The starting design is a 78-residue minibinder that lays two helices against a RinA family phage transcriptional activator from Megasphaera paucivorans. All structures and binding effects here are model predictions, so experiments could tell a different story.

Target: MKSMYHNDYVIVVKQYLRRYKEFGVYINNIHVAIEDIQDTMKLEGAPKVSVLSEAGGCGGSGKGISPQEVLYFSKESAPARIAELHKKLEEIEPTFNKLKNSLNTLDLEDRSLLMQKWVSGDSWEEVAREVNLSYASCRRRSNVLLEKLAIMIFGKNADDTNSKIIFVK

Starting binder: PSPKERSARPDYQDELGDFEHMMGRFAQMIREGTPEDGEAAMENLKGIARNYPHLDKAYIAREAAKIEALYEAVKAAQ

Structure prediction before any mutation:
Amino acid sequence: MKSMYHNDYVIVVKQYLRRYKEFGVYINNIHVAIEDIQDTMKLEGAPKVSVLSEAGGCGGSGKGISPQEVLYFSKESAPARIAELHKKLEEIEPTFNKLKNSLNTLDLEDRSLLMQKWVSGDSWEEVAREVNLSYASCRRRSNVLLEKLAIMIFGKNADDTNSKIIFVK
Amino acid sequence: PSPKERSARPDYQDELGDFEHMMGRFAQMIREGTPEDGEAAMENLKGIARNYPHLDKAYIAREAAKIEALYEAVKAAQ
Repeated sequence: MKSMYHNDYVIVVKQYLRRYKEFGVYINNIHVAIEDIQDTMKLEGAPKVSVLSEAGGCGGSGKGISPQEVLYFSKESAPARIAELHKKLEEIEPTFNKLKNSLNTLDLEDRSLLMQKWVSGDSWEEVAREVNLSYASCRRRSNVLLEKLAIMIFGKNADDTNSKIIFVK
Repeated sequence: PSPKERSARPDYQDELGDFEHMMGRFAQMIREGTPEDGEAAMENLKGIARNYPHLDKAYIAREAAKIEALYEAVKAAQ
């Protein structure tokens, strides 16, 4: 039975929050890698200095590979590498962005509660002291907020139709 | 749930509920899902301890081993 599908997605939201900083860095590093590959393609594919200029000396490639072969080889490899990096982004970035946007809809106090508990990993004692509420109140409010996030990120129909859970290494 | 996890702290109780739910979910994916669902469950099992910092790591490892054994048994029956 589908008795606990919303609980599945609440747990997933907690997992994303626990890894929030790591996912942010991971996504950013993929974007940086794509930009680095694209910059390399611009240098190789934008020969304002061209192979007709003096620049051939830096190549030092007396191995019989022509400049066109090097450029062609790099361009074929670079598009495939970029496509693979985009596949990695598609696995996590849409969900992560939905989480980030959803957190931004919360008022400051609620967002701070979730960030303190789930991103920073503070105990309920520390959270309760910070917001001057009881343990029970903090936990209940957190659960309400996590449910709202799960709905905003995964929608009402994110029950057993999405049996795959997003995870990290 | 050994006596070693007898702390009644809210963090422990919350994480225990989540963990046991997820172990049941993985078992369900393995028994009732496609081969791809079983592989997804095993991938999610990797590093599961990071999600439950207040649970005993030996307990997590024992429960994870049960899921691994189930996966191998289901795979062998295919």

The binder's first helix runs from the target's Trp124, Tyr135 and Arg139, past Lys117, Arg18 and Lys14, to Ile11 and Asp8. Its second helix meets the target's Gln15, Arg18 and Arg19 and the C-terminal loop around Phe167. Each design below is made from, and compared with, the best design so far.

D11E, in the first helix, ranks about the same as the start and is not kept. Like aspartate, glutamate forms a salt bridge with the target's Lys117 and a hydrogen bond to the Trp124 backbone, though it no longer packs against Trp124. Either acid seems able to fill this role.

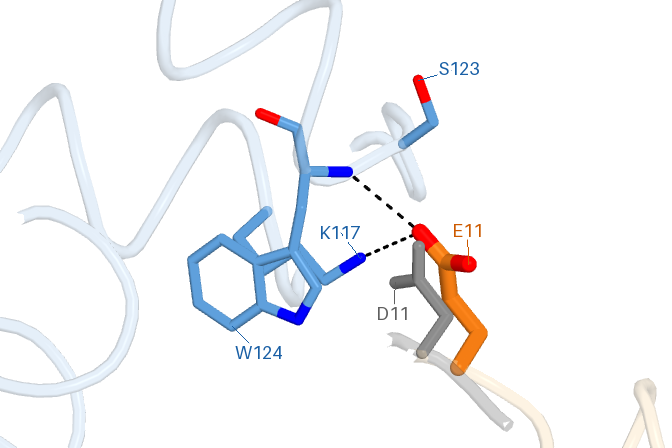
D11E beside the target's Lys117, Ser123 and Trp124, with the old side chain gray, the new one orange and target residues blue. These views use one predicted model apiece and draw its polar contacts as dashes; only those that persist from model to model count as bonds in the text.

With N51Y, in the second helix, predicted binding is stronger, making this the best design so far. Asparagine rests on the target's Gln15 and makes a backbone hydrogen bond to Arg18. Tyrosine keeps both, adds packing against Arg18 and Arg19, and hydrogen bonds to Arg19. A broad ring with a polar tip plausibly suits these long, polar side chains.

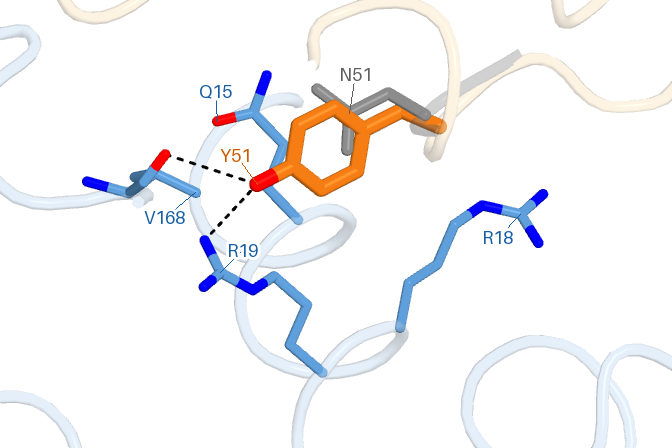
N51Y with the target's Gln15, Arg18, Arg19 and Val168.

Combining P10G and D18G in the first helix gives a design that ranks worse. Position 10 trades packing on the target's Tyr135 and Arg139 for a backbone hydrogen bond to Tyr135. Position 18 gives up Ile11 and its Lys14 salt bridge, gaining a backbone bond to His6. Glycine also tends to loosen helices, but the cost cannot be divided between the mutations.

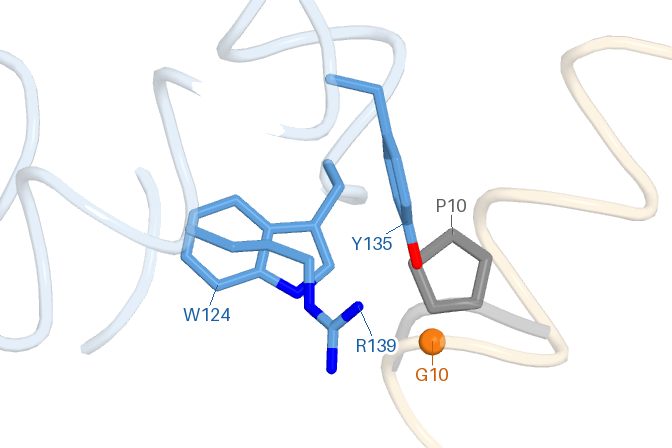
P10G with the target's Trp124, Tyr135 and Arg139.

Y51M scores far below the tyrosine design. Methionine still lies against the target's Gln15, Arg18 and Arg19, but the hydrogen bonds to the arginines disappear. Flexible, nonpolar packing alone is apparently not enough here.

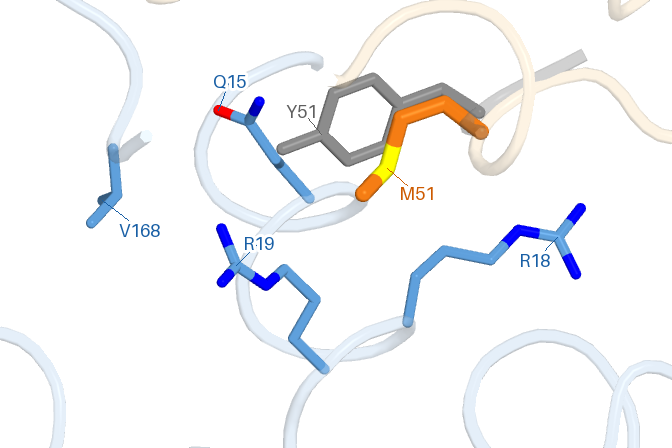
Y51M among the target's Gln15, Arg18, Arg19 and Val168.

The pair D11W and Y51F ranks far worse, and the model finds no reliable placement for the binder. Tryptophan removes the acid that pairs with the target's Lys117, while phenylalanine lacks tyrosine's hydrogen-bonding hydroxyl. Either change, or both, could be responsible.

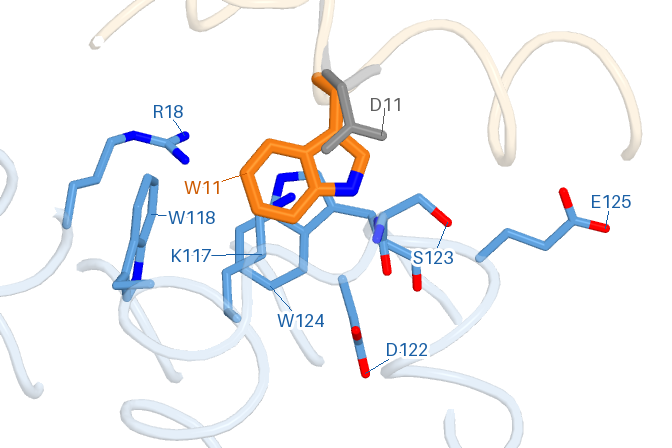
D11W laid onto the earlier design's pose, near the target's Lys117, Trp118, Ser123 and Trp124.

N44E leaves predicted binding essentially unchanged and is not carried forward. This second-helix asparagine only grazes the target's Val168, whereas glutamate packs on Phe167 to no evident benefit.

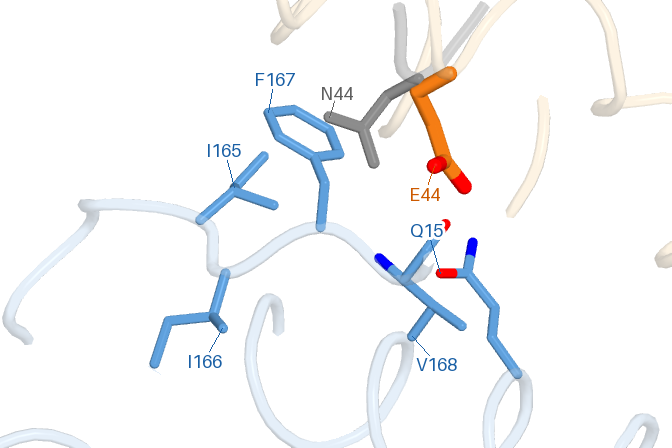
N44E near the target's Ile165, Phe167 and Val168.

Next door, E43V also scores about level, so the glutamate stays. Faint contact with the target's Lys169 becomes equally faint contact with Phe167, suggesting that this position contributes little at this stage.

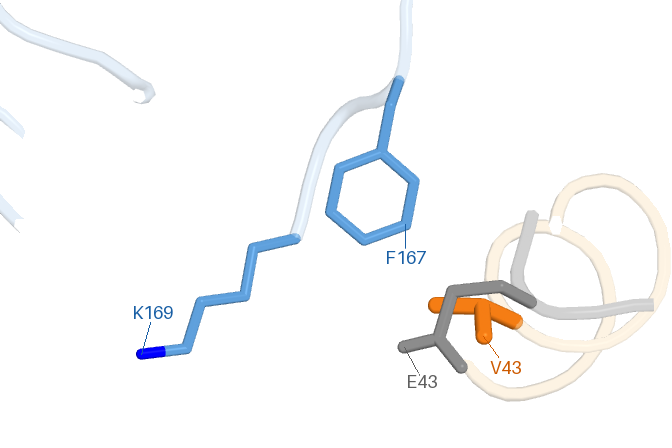
E43V beside the target's Phe167 and Lys169.

For Y51D, predicted binding is weaker. Aspartate retains the backbone hydrogen bond to the target's Arg18 and forms a salt bridge with Arg19, but loses the ring's packing. Together with the methionine result, this suggests that the site rewards packing and hydrogen bonding in combination.

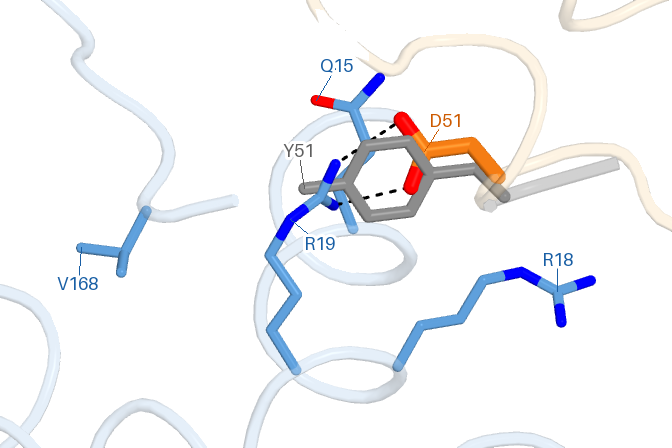
Y51D with the target's Gln15, Arg18, Arg19 and Val168.

R25F, in the first helix, ranks worse. Arginine forms a salt bridge with the target's Asp8, packs on Ile165 and hydrogen bonds to the Asn162 backbone, while phenylalanine merely brushes Ser163. The binder shifts, and its Tyr51 loses contact with the target's Gln15. Arginine's charge and reach probably help hold the pose.

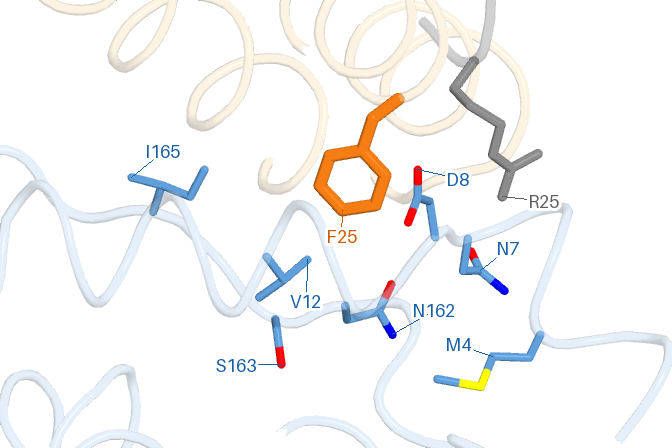
R25F near the target's Asp8, Asn162, Ser163 and Ile165.

Y52T, in the loop after the second helix, scores above the best design so far and takes its place. The old tyrosine only skims the target's Ile11 and Gln15, and threonine makes no lasting contact. The gains lie elsewhere: the binder's Arg25 packs on the target's Phe167 and hydrogen bonds to the Lys164 backbone, while the binder's Asn44 bonds to the Phe167 backbone. Removing a bulky ring may let the target's tail settle in, but the effect looks indirect.

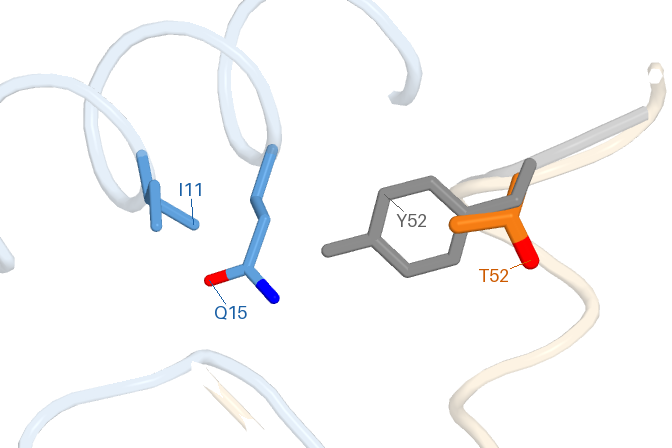
Y52T near the target's Ile11 and Gln15.

With D14R, predicted binding is far weaker, and no dependable pose emerges. The first-helix aspartate hydrogen bonds to the target's Trp124 and pairs with Arg139. Reversing its charge probably sets up repulsion in this basic patch.

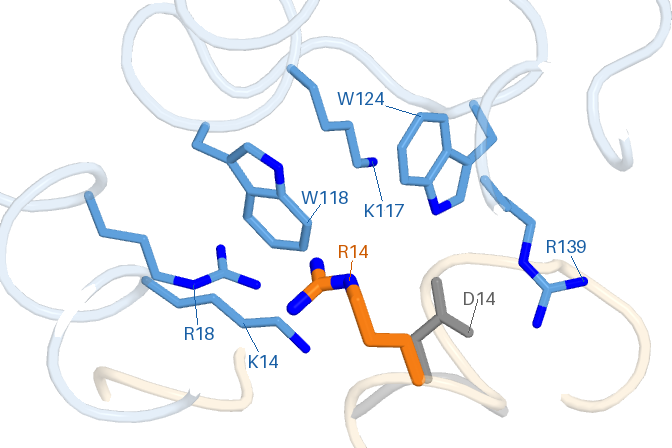
D14R laid onto the earlier design's pose, among the target's Lys14, Lys117, Trp124 and Arg139.

S7D with P10D, both early in the first helix, ranks better, and both are carried forward. Where serine has only slight contact with the target's Glu125, Asp7 packs on Ser123 and Trp124 and hydrogen bonds to the backbone of Trp124 and Glu125. Asp10 keeps proline's packing on the target's Tyr135 and Arg139, adding a hydrogen bond and a salt bridge, respectively.

The binder's Arg6 also gains a salt bridge with the target's Glu125, while the binder's Asp14 lets go of Trp124 and Arg139. Short acids seem well matched to this mix of backbone donors and positive charge, though neither mutation can be credited separately.

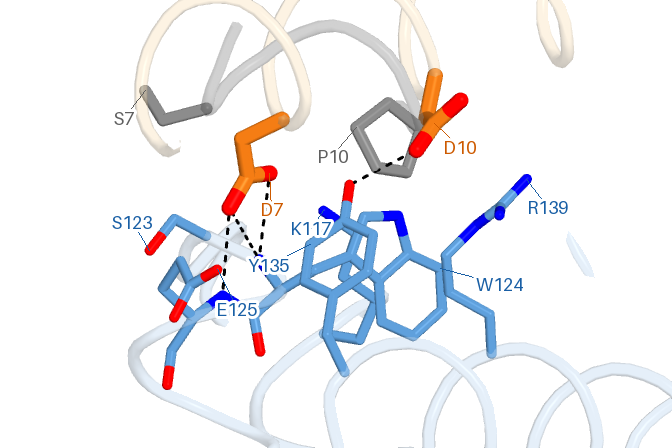
P10D and S7D with the target's Ser123, Trp124, Glu125, Tyr135 and Arg139.

G17K together with Y51N scores far below the new best. Position 17, in the first helix, has no stable target contact either way. The binder's Tyr51, however, by now also reaches the target's Val168 and Lys169 backbone, and asparagine loses both those bonds and Arg19. That fits the earlier results at position 51, although the added lysine may contribute.

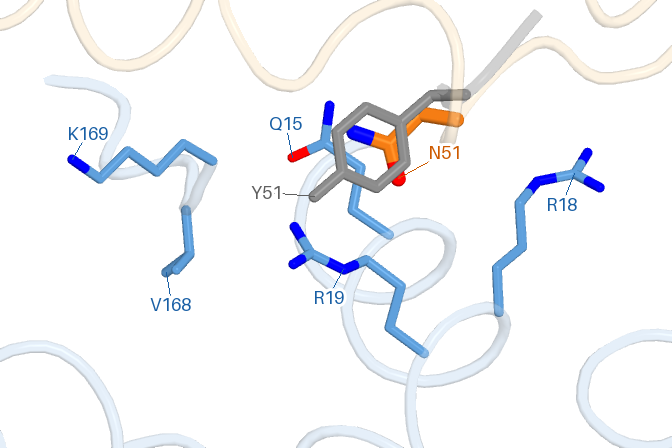
Y51N with the target's Gln15, Arg18, Arg19, Val168 and Lys169.

D18E plus E43D ranks worse, although both mutations preserve charge. Glu18 keeps the contact with the target's Ile11 and the Lys14 salt bridge, while the shorter Asp43 loses the packing that glutamate now makes on Lys169. The binder's Asp14 also switches from the target's Lys14 to Arg139. Side-chain length may matter, but the contacts single out no cause.

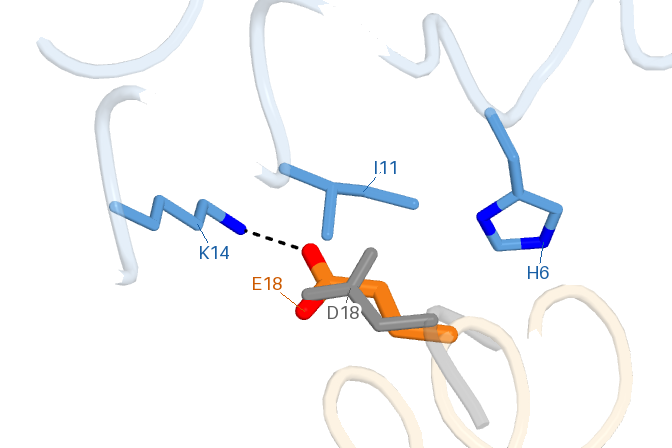
D18E beside the target's His6, Ile11 and Lys14.

Predicted binding is far weaker for R6K with D18F, and the binder cannot be placed with confidence. Lysine keeps position 6 positive but may not reproduce arginine's contacts with the target's Glu125 and Tyr135. Phenylalanine cannot form a salt bridge with the target's Lys14. Their separate effects are unknown.

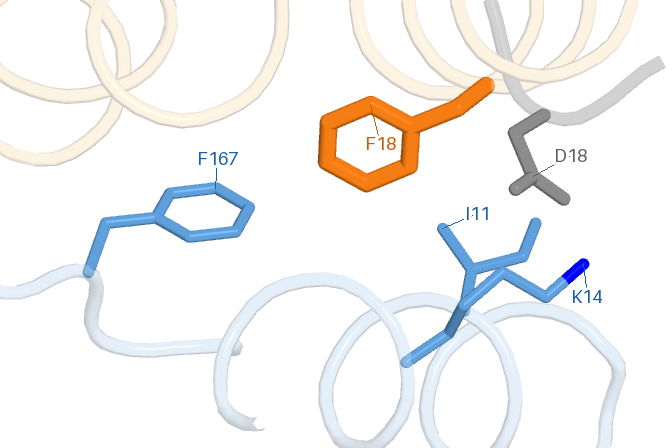
D18F with the target's Ile11, Lys14 and Phe167.

D14W ranks far worse. Tryptophan packs on the target's Lys14 and Trp118 but sacrifices the Lys14 salt bridge. The binder's Arg6 also loses its pairing with the target's Glu125, and the binder's Asp7 sits close to that like charge. As with arginine here, replacing a small acid with a large side chain seems to unsettle the interface.

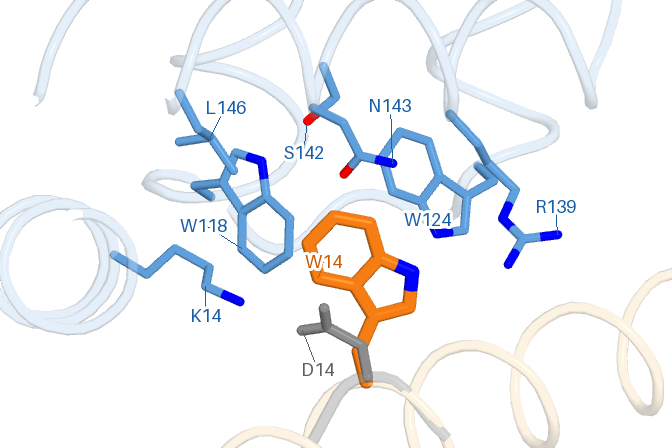
D14W among the target's Lys14, Trp118, Trp124 and Arg139.

The best design overall carries S7D, P10D, N51Y and Y52T. It ranks far better than the start, with a confidently predicted interface.

Final binder: PSPKERDARDDYQDELGDFEHMMGRFAQMIREGTPEDGEAAMENLKGIARYTPHLDKAYIAREAAKIEALYEAVKAAQ

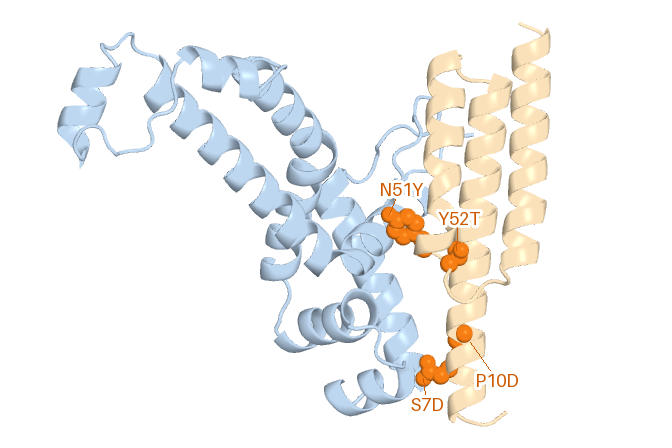
The final complex, with the target pale blue, the binder pale orange and side chains that differ from the start as orange spheres.

For this target, the predictions favor an acidic face on the binder's first helix. Asp7 meets the target's backbone at Trp124 and Glu125, Asp10 pairs with Arg139, an acid at position 11 with Lys117, and Asp14 and Asp18 with Lys14. Binder arginines at 6 and 25 flank this strip and pair with the target's Glu125 and Asp8. The binder's Met22, Phe26 and Met29 supply nonpolar packing against the target's Ile11, Ile165 and Phe167, though they are never varied.

On the second helix, the predictions favor tyrosine at 51, which both packs and hydrogen bonds between the target's Arg19 and its tail, followed by the smaller threonine at 52. Binder positions 43 and 44 tolerate the single mutations tried. The clearest things to avoid are a bulky or positive residue at 14, phenylalanine in place of Arg25, and a residue at 51 that offers only packing or only polar contacts. Designs that strip the acid from 11 or 18 also fare worse, though always alongside another mutation.